# Minibinder edits against an Austropuccinia psidii RNase H-like protein

Target sequence: MRDAYERIRHELTNAPVLTFPDFELPFKLYIDVSCSQGLGGALHQRQIVDGEPREGVICYISRQLKDSEARSGATQTEFLFLVWALEKLHYCLEGAVFEVYTDCTSLKSLLNMKTTNRHMLRWQMVIQEYRGNMTCRWP

Starting binder sequence: MSELKELLKEFAEVLRKYLSDPSGGLSPSQKNNARIMIKRIEGFLQGDKSIDKKQLIKQIAFVVQQVDDDDSDLFSILLKIKKAQ

Predicted structure:
Amino acid sequence: MRDAYERIRHELTNAPVLTFPDFELPFKLYIDVSCSQGLGGALHQRQIVDGEPREGVICYISRQLKDSEARSGATQTEFLFLVWALEKLHYCLEGAVFEVYTDCTSLKSLLNMKTTNRHMLRWQMVIQEYRGNMTCRWP
Amino acid sequence: MSELKELLKEFAEVLRKYLSDPSGGLSPSQKNNARIMIKRIEGFLQGDKSIDKKQLIKQIAFVVQQVDDDDSDLFSILLKIKKAQ
Repeated sequence: MRDAYERIRHELTNAPVLTFPDFELPFKLYIDVSCSQGLGGALHQRQIVDGEPREGVICYISRQLKDSEARSGATQTEFLFLVWALEKLHYCLEGAVFEVYTDCTSLKSLLNMKTTNRHMLRWQMVIQEYRGNMTCRWP
Repeated sequence: MSELKELLKEFAEVLRKYLSDPSGGLSPSQKNNARIMIKRIEGFLQGDKSIDKKQLIKQIAFVVQQVDDDDSDLFSILLKIKKAQ
């Protein structure tokens, strides 16, 4: 499952100029995790451009996994990346309506999971701040 | 408010300096975003009622996040803008 990361890399090298955001419209946040290539994400928005609907890319985000993070399971790593993405994109997403597209079908369950793990509790708290305006979408 | 308008002028002028600096390192997308931001700031200052203040300030914050770091001139002006609104 590396298509999203490779598409992001291709878009950064060959793509047209990115779209300027309209904060009155909802955003779409796509995230994907590849253990071999790291964590990739893209913030999109559907706008009317010259009278036609067009989905444009607002920005791309990415990071590499630390060795300790790479030893985690794919679900926990995607949870970590979502938290990082929300913090990285705080100015775009705070108070905004947005959808999250992710392969992690258990994300909602992770938000409600009872745990004593300090990192998991911190991650749950970060995501909780956005839950009022955030909707998760599955493939 | 005149303080907000002066801060917006200052922000636009710093963006113009970034655009004119060949060593500044802005990507093509960053340059395009900066040009759009300047145009919207100037439209607001000239009384274009289609440009909402709250929207403009969120767009300024986006540009700072994409172009700059926490200790830059743009970030400092953003903080003052948020206090003045």

The target is a reverse transcriptase RNase H-like domain-containing protein from Austropuccinia psidii MF-1, possibly just one domain of it. The site comprises its loop from Ala15 to Glu24, strand residues Ile58 and Cys59, and the region around helical Tyr91 and Cys92. The 85-residue binder meets it with helices 2 and 3.

All structures and effects on binding come from computational prediction, not measurement. Each design edits the reference, meaning the best binder so far, and is compared with it.

## Asn32Tyr/Gln55Glu/Gln65Pro

In binder helix 2, Asn32 grazes target Val17 and Leu18. In helix 3, Gln55 lies against and hydrogen-bonds to target Asp22 and Phe23, while Gln65 meets target Tyr91 and bonds to the target's Lys88 backbone.

The variant's predicted affinity is far lower than the reference's, and it cannot be placed reliably. Proline probably disrupts helix 3, and Glu55 may be repelled by target Asp22 and Glu24.

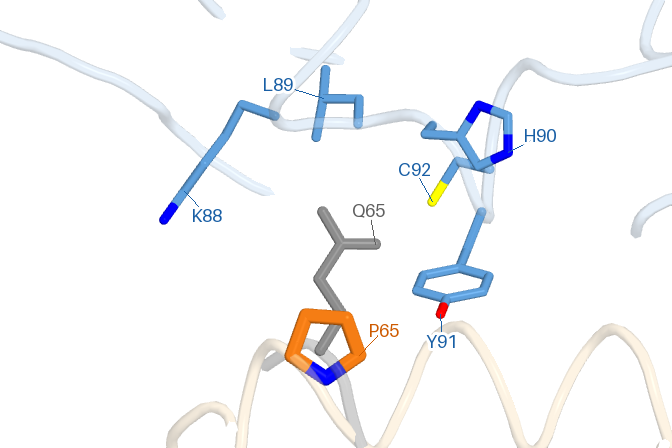
Gln65Pro overlaid on the reference pose near target Lys88 and Tyr91, with the old side chain gray, the new one orange and target residues blue. These views use one predicted model apiece and draw its polar contacts as dashes; the discussion ignores those that don't recur across predictions.

## Ser29Phe/Gln55Ala/Gln66Trp

Binder Ser29, in helix 2, rests on target Leu18. Gln55 holds target Asp22 and Phe23, and Gln66 in helix 3 brushes target Cys59.

With these edits, the modelled complex seems much more loosely bound, and its arrangement is uncertain. Two large rings may crowd the interface, while alanine cannot make glutamine's side-chain hydrogen bonds.

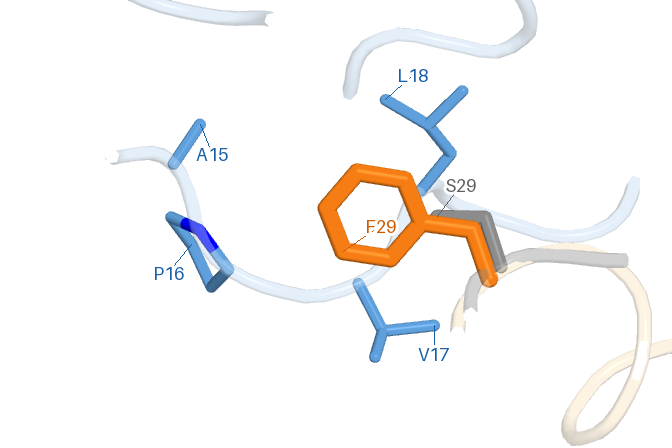
Ser29Phe overlaid on the reference pose beside target Ala15 to Leu18.

## Gln55Trp/Phe62Leu/Val63Ile

Along with Gln55, this design edits two central residues of binder helix 3. Phe62 touches target Phe20, Pro21, Phe23, Ile58 and Cys92, and Val63 touches target Phe20.

The edits yield a binder predicted to grip far less firmly, with no dependable placement. Leucine may underfill the hydrophobic space that Phe62 occupies, though the other edits could contribute.

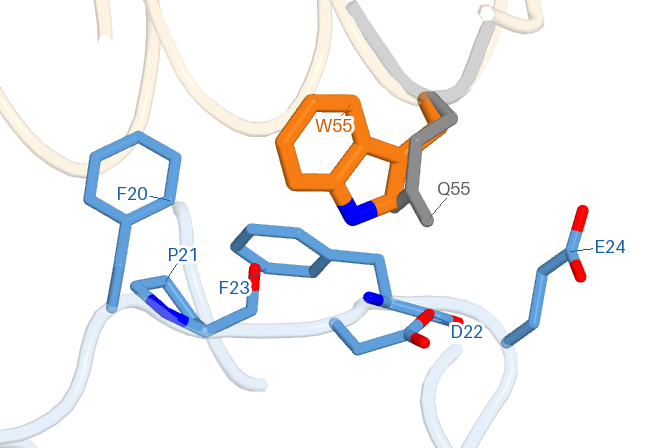
Gln55Trp overlaid on the reference pose beside target Phe20 to Glu24.

## Asp21Asn/Ala34Met/Gln55Tyr

Binder Asp21, in a loop, and Ala34, in helix 2, have no lasting target contact. Gln55 bonds to target Asp22 and Phe23.

Predicted binding holds about steady, and the starting binder remains the reference. Asn21 and Met34 stay clear of the target. Tyr55 lies against target Phe23 and Glu24, where ring contact may offset the lost hydrogen bonds.

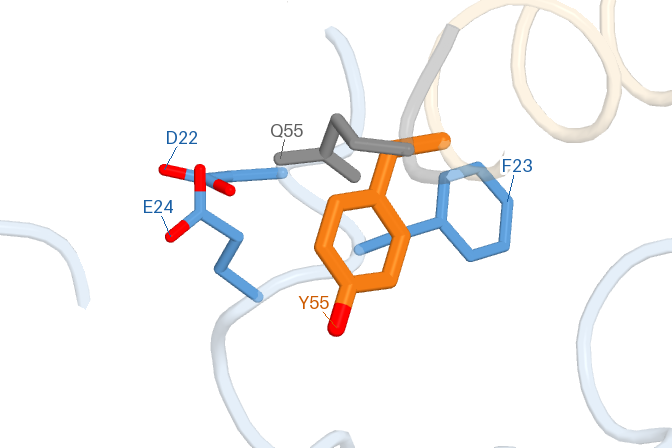
Gln55Tyr beside target Asp22, Phe23 and Glu24.

## Gln55Tyr/Gln59Glu/Gln65His

Three glutamines in binder helix 3 change. Gln55 meets target Asp22 and Phe23. Gln59 touches target Phe20 and Phe23 and bonds to the Pro21 backbone, and Gln65 engages target Lys88 and Tyr91.

Computed affinity is higher, and all three edits enter the reference. Tyr55 lies on target Phe23 and Glu24, Glu59 on target Phe20 and Phe23, and His65 on target Tyr91. The glutamines' hydrogen bonds disappear, as does binder Ala61's contact with target Tyr91. Ring contacts may suit this aromatic surface, but Tyr55 brings no evident gain in the previous design, so Glu59, His65 or the combination probably matters.

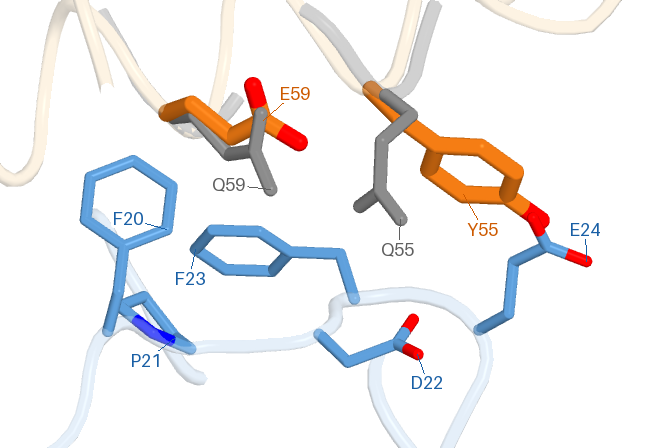
Gln55Tyr and Gln59Glu along target Phe20 to Glu24.

## Ser29Asn/Asn33Phe/Leu78Tyr

In the new reference, binder Ser29 touches target Leu18 and hydrogen-bonds to the target backbone at Pro16 and Leu18. Asn33, one turn along helix 2, meets target Phe20. Leu78 in helix 4 has no steady target contact.

With these edits, the modelled complex seems more tightly bound, and all three are carried forward. Asn29 keeps both backbone bonds and adds target Val17, while Phe33 spans target Leu18, Thr19 and Phe20. Tyr78 stays off the interface. Wider coverage of this largely nonpolar loop is the likely benefit, although no edit is tested alone.

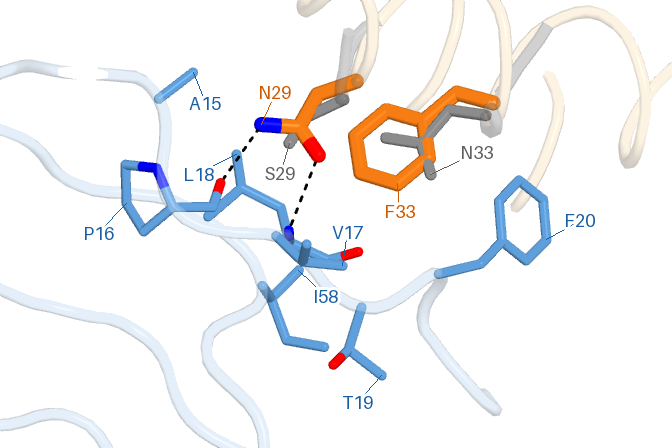
Ser29Asn and Asn33Phe beside target Ala15 to Phe20 and Ile58.

## Tyr55Lys/Lys58Arg/Glu59Thr

These helix 3 residues of the binder all touch target Phe23. Tyr55 also meets target Glu24, Lys58 bonds to the target's Glu94 backbone, and Glu59 reaches target Phe20.

The edits yield a binder expected to grip less firmly, so they are dropped. Lys55 and Thr59 keep the same partners, and Arg58 adds a bond to the target's Cys92 backbone. Binder Arg40 now reaches target Phe20, while binder Phe62 trades that residue for target Tyr91. This shift may cost more than the extra bond returns.

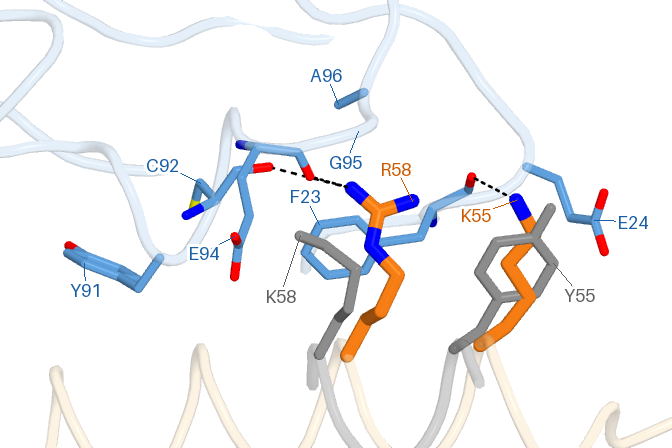
Lys58Arg and Tyr55Lys near target Phe23, Glu24, Cys92 and Glu94.

## Met37Glu/Glu59Met/Phe62Tyr

Binder Met37, in helix 2, skims target Phe20. Glu59 touches target Phe20 and Phe23, and Phe62 sits among target Phe20, Pro21, Phe23 and Ile58.

Predicted binding deteriorates sharply, leaving no trustworthy bound structure. A hydroxyl at position 62 and a charge at 37 may both be costly in these hydrophobic surroundings.

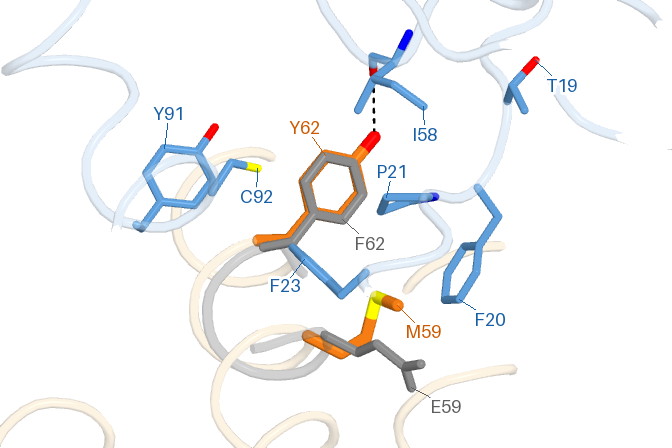
Phe62Tyr and Glu59Met overlaid on the reference pose near target Phe20, Pro21, Phe23 and Ile58.

## Glu6Lys/Ser27Asn/Phe44Tyr

Binder Glu6 in helix 1, Ser27 in a loop and Phe44 in helix 2 make no regular contact with the target.

Computed affinity is about the same, and the reference stays. The replacements make no steady contacts either, which probably explains why even a charge reversal passes unnoticed.

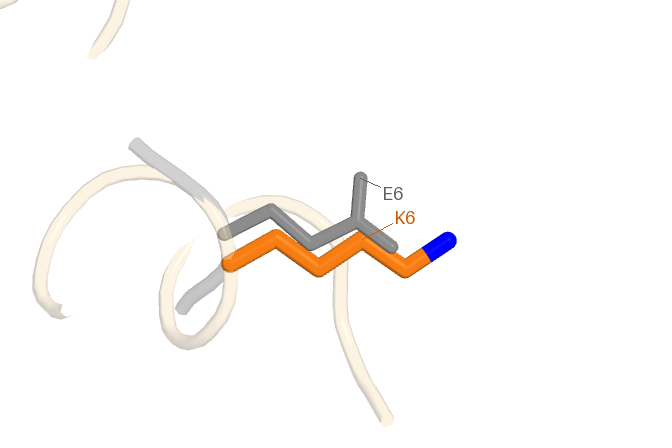
Glu6Lys, with no target residue near enough to draw.

## Asp21Asn/Gly43Ala/Tyr55His

Binder Asp21 and helix 2 residue Gly43 lie off the interface, while Tyr55 touches target Phe23 and Glu24.

The modelled complex seems about as tightly bound, and the edits are not kept. Only His55 meets the target, keeping tyrosine's partners, so a smaller ring appears adequate. Binder Phe62 exchanges target Phe23 for Tyr91 without apparent cost.

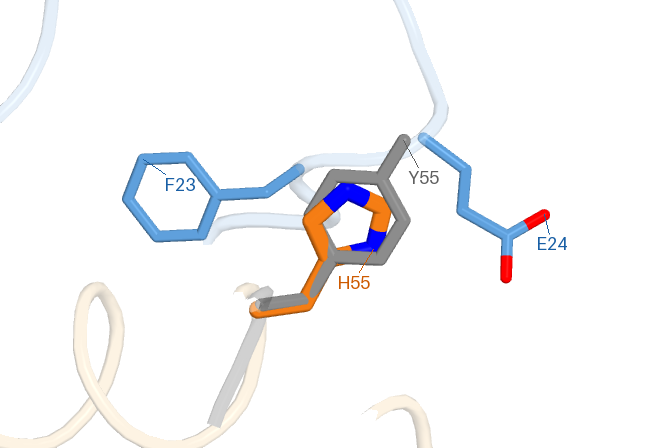
Tyr55His beside target Phe23 and Glu24.

## Glu13Asp/Ile60Thr/Ile77Leu

Binder Glu13, Ile60 and Ile77, in helices 1, 3 and 4 respectively, have no lasting target contacts.

The edits yield a binder predicted to grip about as firmly, leaving the reference unchanged. No new side chain engages the target. Even between interface residues, position 60 seems to tolerate a smaller, polar replacement.

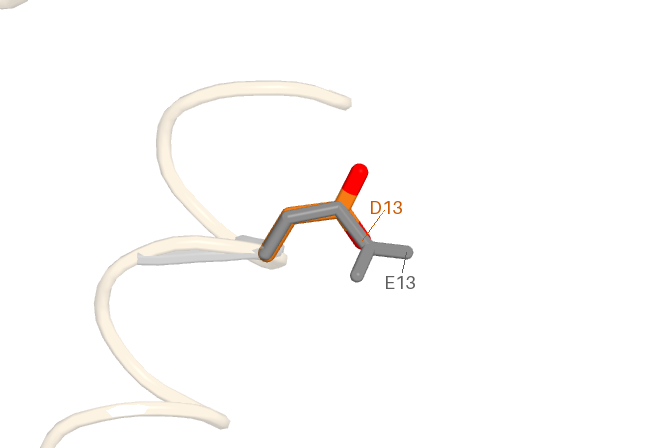
Glu13Asp, with no target residue within drawing range.

## Lys5Asp/Asn29Asp/Ile77Leu

Binder Lys5, in helix 1, and Ile77 sit away from the target. Asn29 touches target Val17 and Leu18 and bonds to the target backbone at Pro16 and Leu18.

Predicted binding holds roughly steady, and the reference stands. Asp5 and Leu77 remain out of contact. Asp29 lies along target Pro16 to Leu18, bonding to the Val17 and Leu18 backbone. Binder Pro28 gains target Ala15 and Pro16, and binder Asn32 gains the same proline. Another short polar residue apparently serves equally well, and the added contacts bring no evident gain.

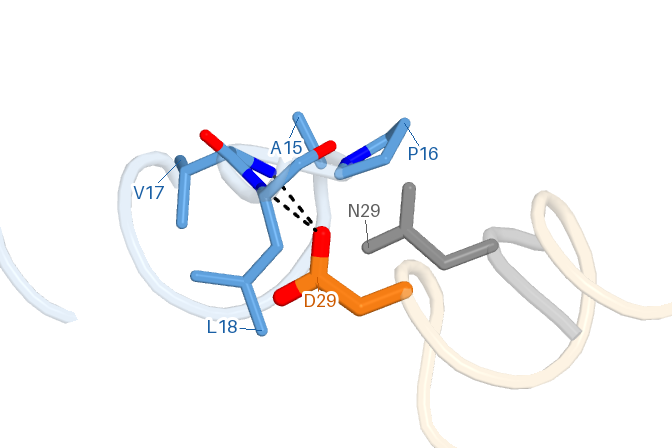
Asn29Asp beside target Ala15 to Leu18.

## Asn29Tyr/Tyr55Phe/Glu59Gln

Binder Asn29 bonds to the target loop's backbone, Tyr55 touches target Phe23 and Glu24, and Glu59 touches target Phe20 and Phe23.

The variant's predicted affinity is lower, and it is set aside. Tyr29 touches only target Leu18 and loses both backbone bonds, a plausible cause. Phe55 keeps its partners, and Gln59 regains its bond to the target's Pro21 backbone. Reverting position 59 could also undo part of the earlier gain.

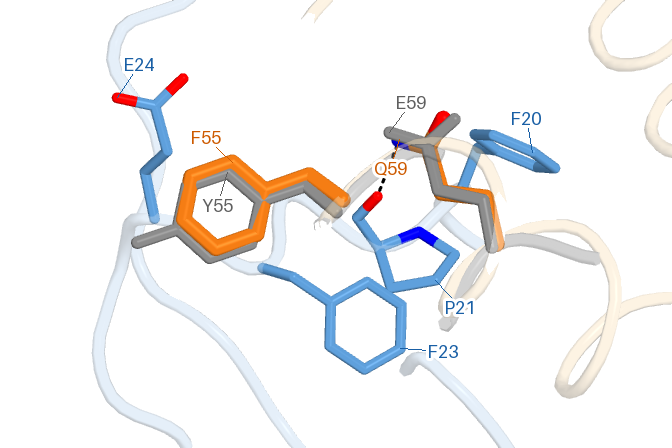
Glu59Gln and Tyr55Phe near target Phe20, Pro21, Phe23 and Glu24.

## Tyr55His/Phe62Ile/Val63Phe

Binder Tyr55 meets target Phe23 and Glu24. Phe62 contacts target Phe20, Pro21, Phe23 and Ile58, and Val63 also rests on target Phe20.

With these edits, the modelled complex seems far more loosely bound. Ile62 loses target Phe20 and gains Tyr91 and Cys92, while Phe63 has no steady contact. Binder Met37 and Arg40 pick up target Phe20, binder Phe33 trades target Thr19 for Pro21, and binder Gln66 loses its hydrogen bond to target Tyr91. His55 keeps its partners and is tolerated earlier, so a poorer fit at 62 and 63 is the likelier cause.

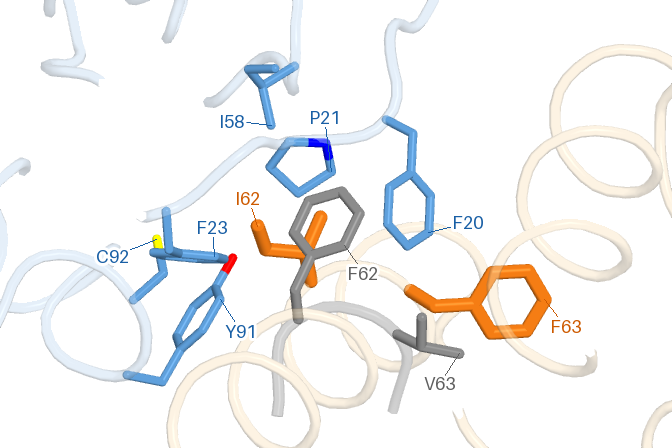
Phe62Ile and Val63Phe near target Phe20, Pro21, Phe23, Ile58 and Tyr91.

## Ile36Val/Glu59Asp/Phe62Met

Binder Ile36 in helix 2, Glu59 and Phe62 all touch target Phe20, and the latter two also reach target Phe23.

The edits yield a binder expected to grip much less firmly. Val36 retains target Phe20, but Asp59 loses target Phe23. Met62 loses target Phe23 and Ile58 while gaining Tyr91. Shorter or slimmer side chains probably leave this hydrophobic patch poorly covered.

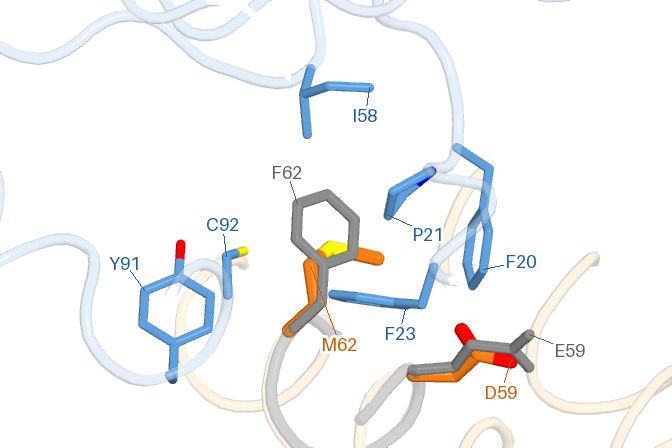
Phe62Met and Glu59Asp near target Phe20, Phe23, Ile58 and Tyr91.

## Phe33Arg/Ala61Gly/Gln66Asn

Binder Phe33 covers target Leu18, Thr19 and Phe20. In helix 3, Ala61 grazes target Tyr91 and Gln66 hydrogen-bonds to it.

Predicted binding deteriorates greatly. Arg33 loses target Thr19 but bonds to the target's Ile58 backbone. Gly61 and Asn66 keep their predecessors' contacts, and binder Phe62 gains target Tyr91. The contacts alone hardly explain so large a drop. Arginine may place a charge against nonpolar surface, and glycine may weaken helix 3.

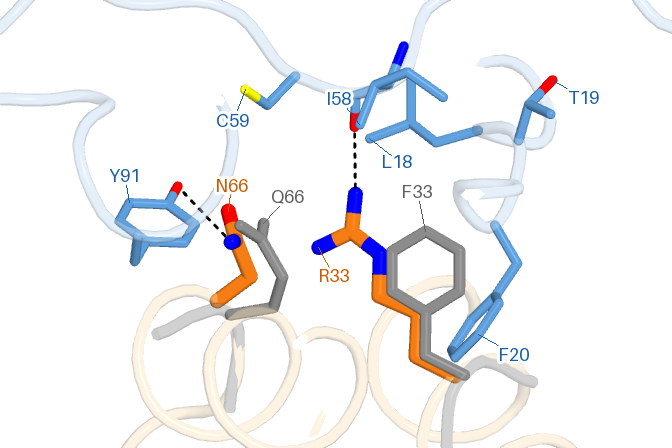
Phe33Arg and Gln66Asn near target Leu18, Phe20, Ile58 and Tyr91.

## The resulting binder and what the target favors

The best design carries Ser29Asn/Asn33Phe/Gln55Tyr/Gln59Glu/Gln65His/Leu78Tyr. It is predicted to bind far better than the starting binder, with a confidently modelled interface.

Final binder sequence: MSELKELLKEFAEVLRKYLSDPSGGLSPNQKNFARIMIKRIEGFLQGDKSIDKKYLIKEIAFVVHQVDDDDSDLFSIYLKIKKAQ

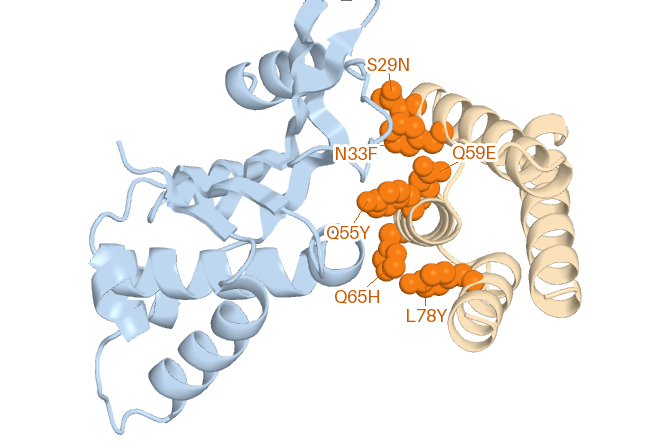
The final complex, with the target pale blue, the binder pale orange and side chains that differ from the start as orange spheres.

The predictions favor close hydrophobic coverage of target Phe20 and Phe23. Binder Phe62 is central: every design replacing it fares far worse, though always alongside other edits. Binder Ile36 and Val63 support it at target Phe20, and Phe33 extends the coverage to target Leu18.

Around this core, the predictions favor a short polar residue, Asn or Asp, at binder position 29 to bond with the target loop's backbone. Position 55 accepts Tyr or His, and position 59 suits a side chain that reaches both target phenylalanines, with Glu in the best design. Binder Lys58 links target Phe23 and Glu94, while binder His65 and Gln66 offer a ring and a hydrogen bond to target Tyr91.

Judging from these grouped edits, the changes to avoid are replacing Phe62, large rings at 29 or 63, arginine at 33, shortening 59, and proline or glycine in helix 3. Edits confined to positions away from the interface leave predicted binding about the same.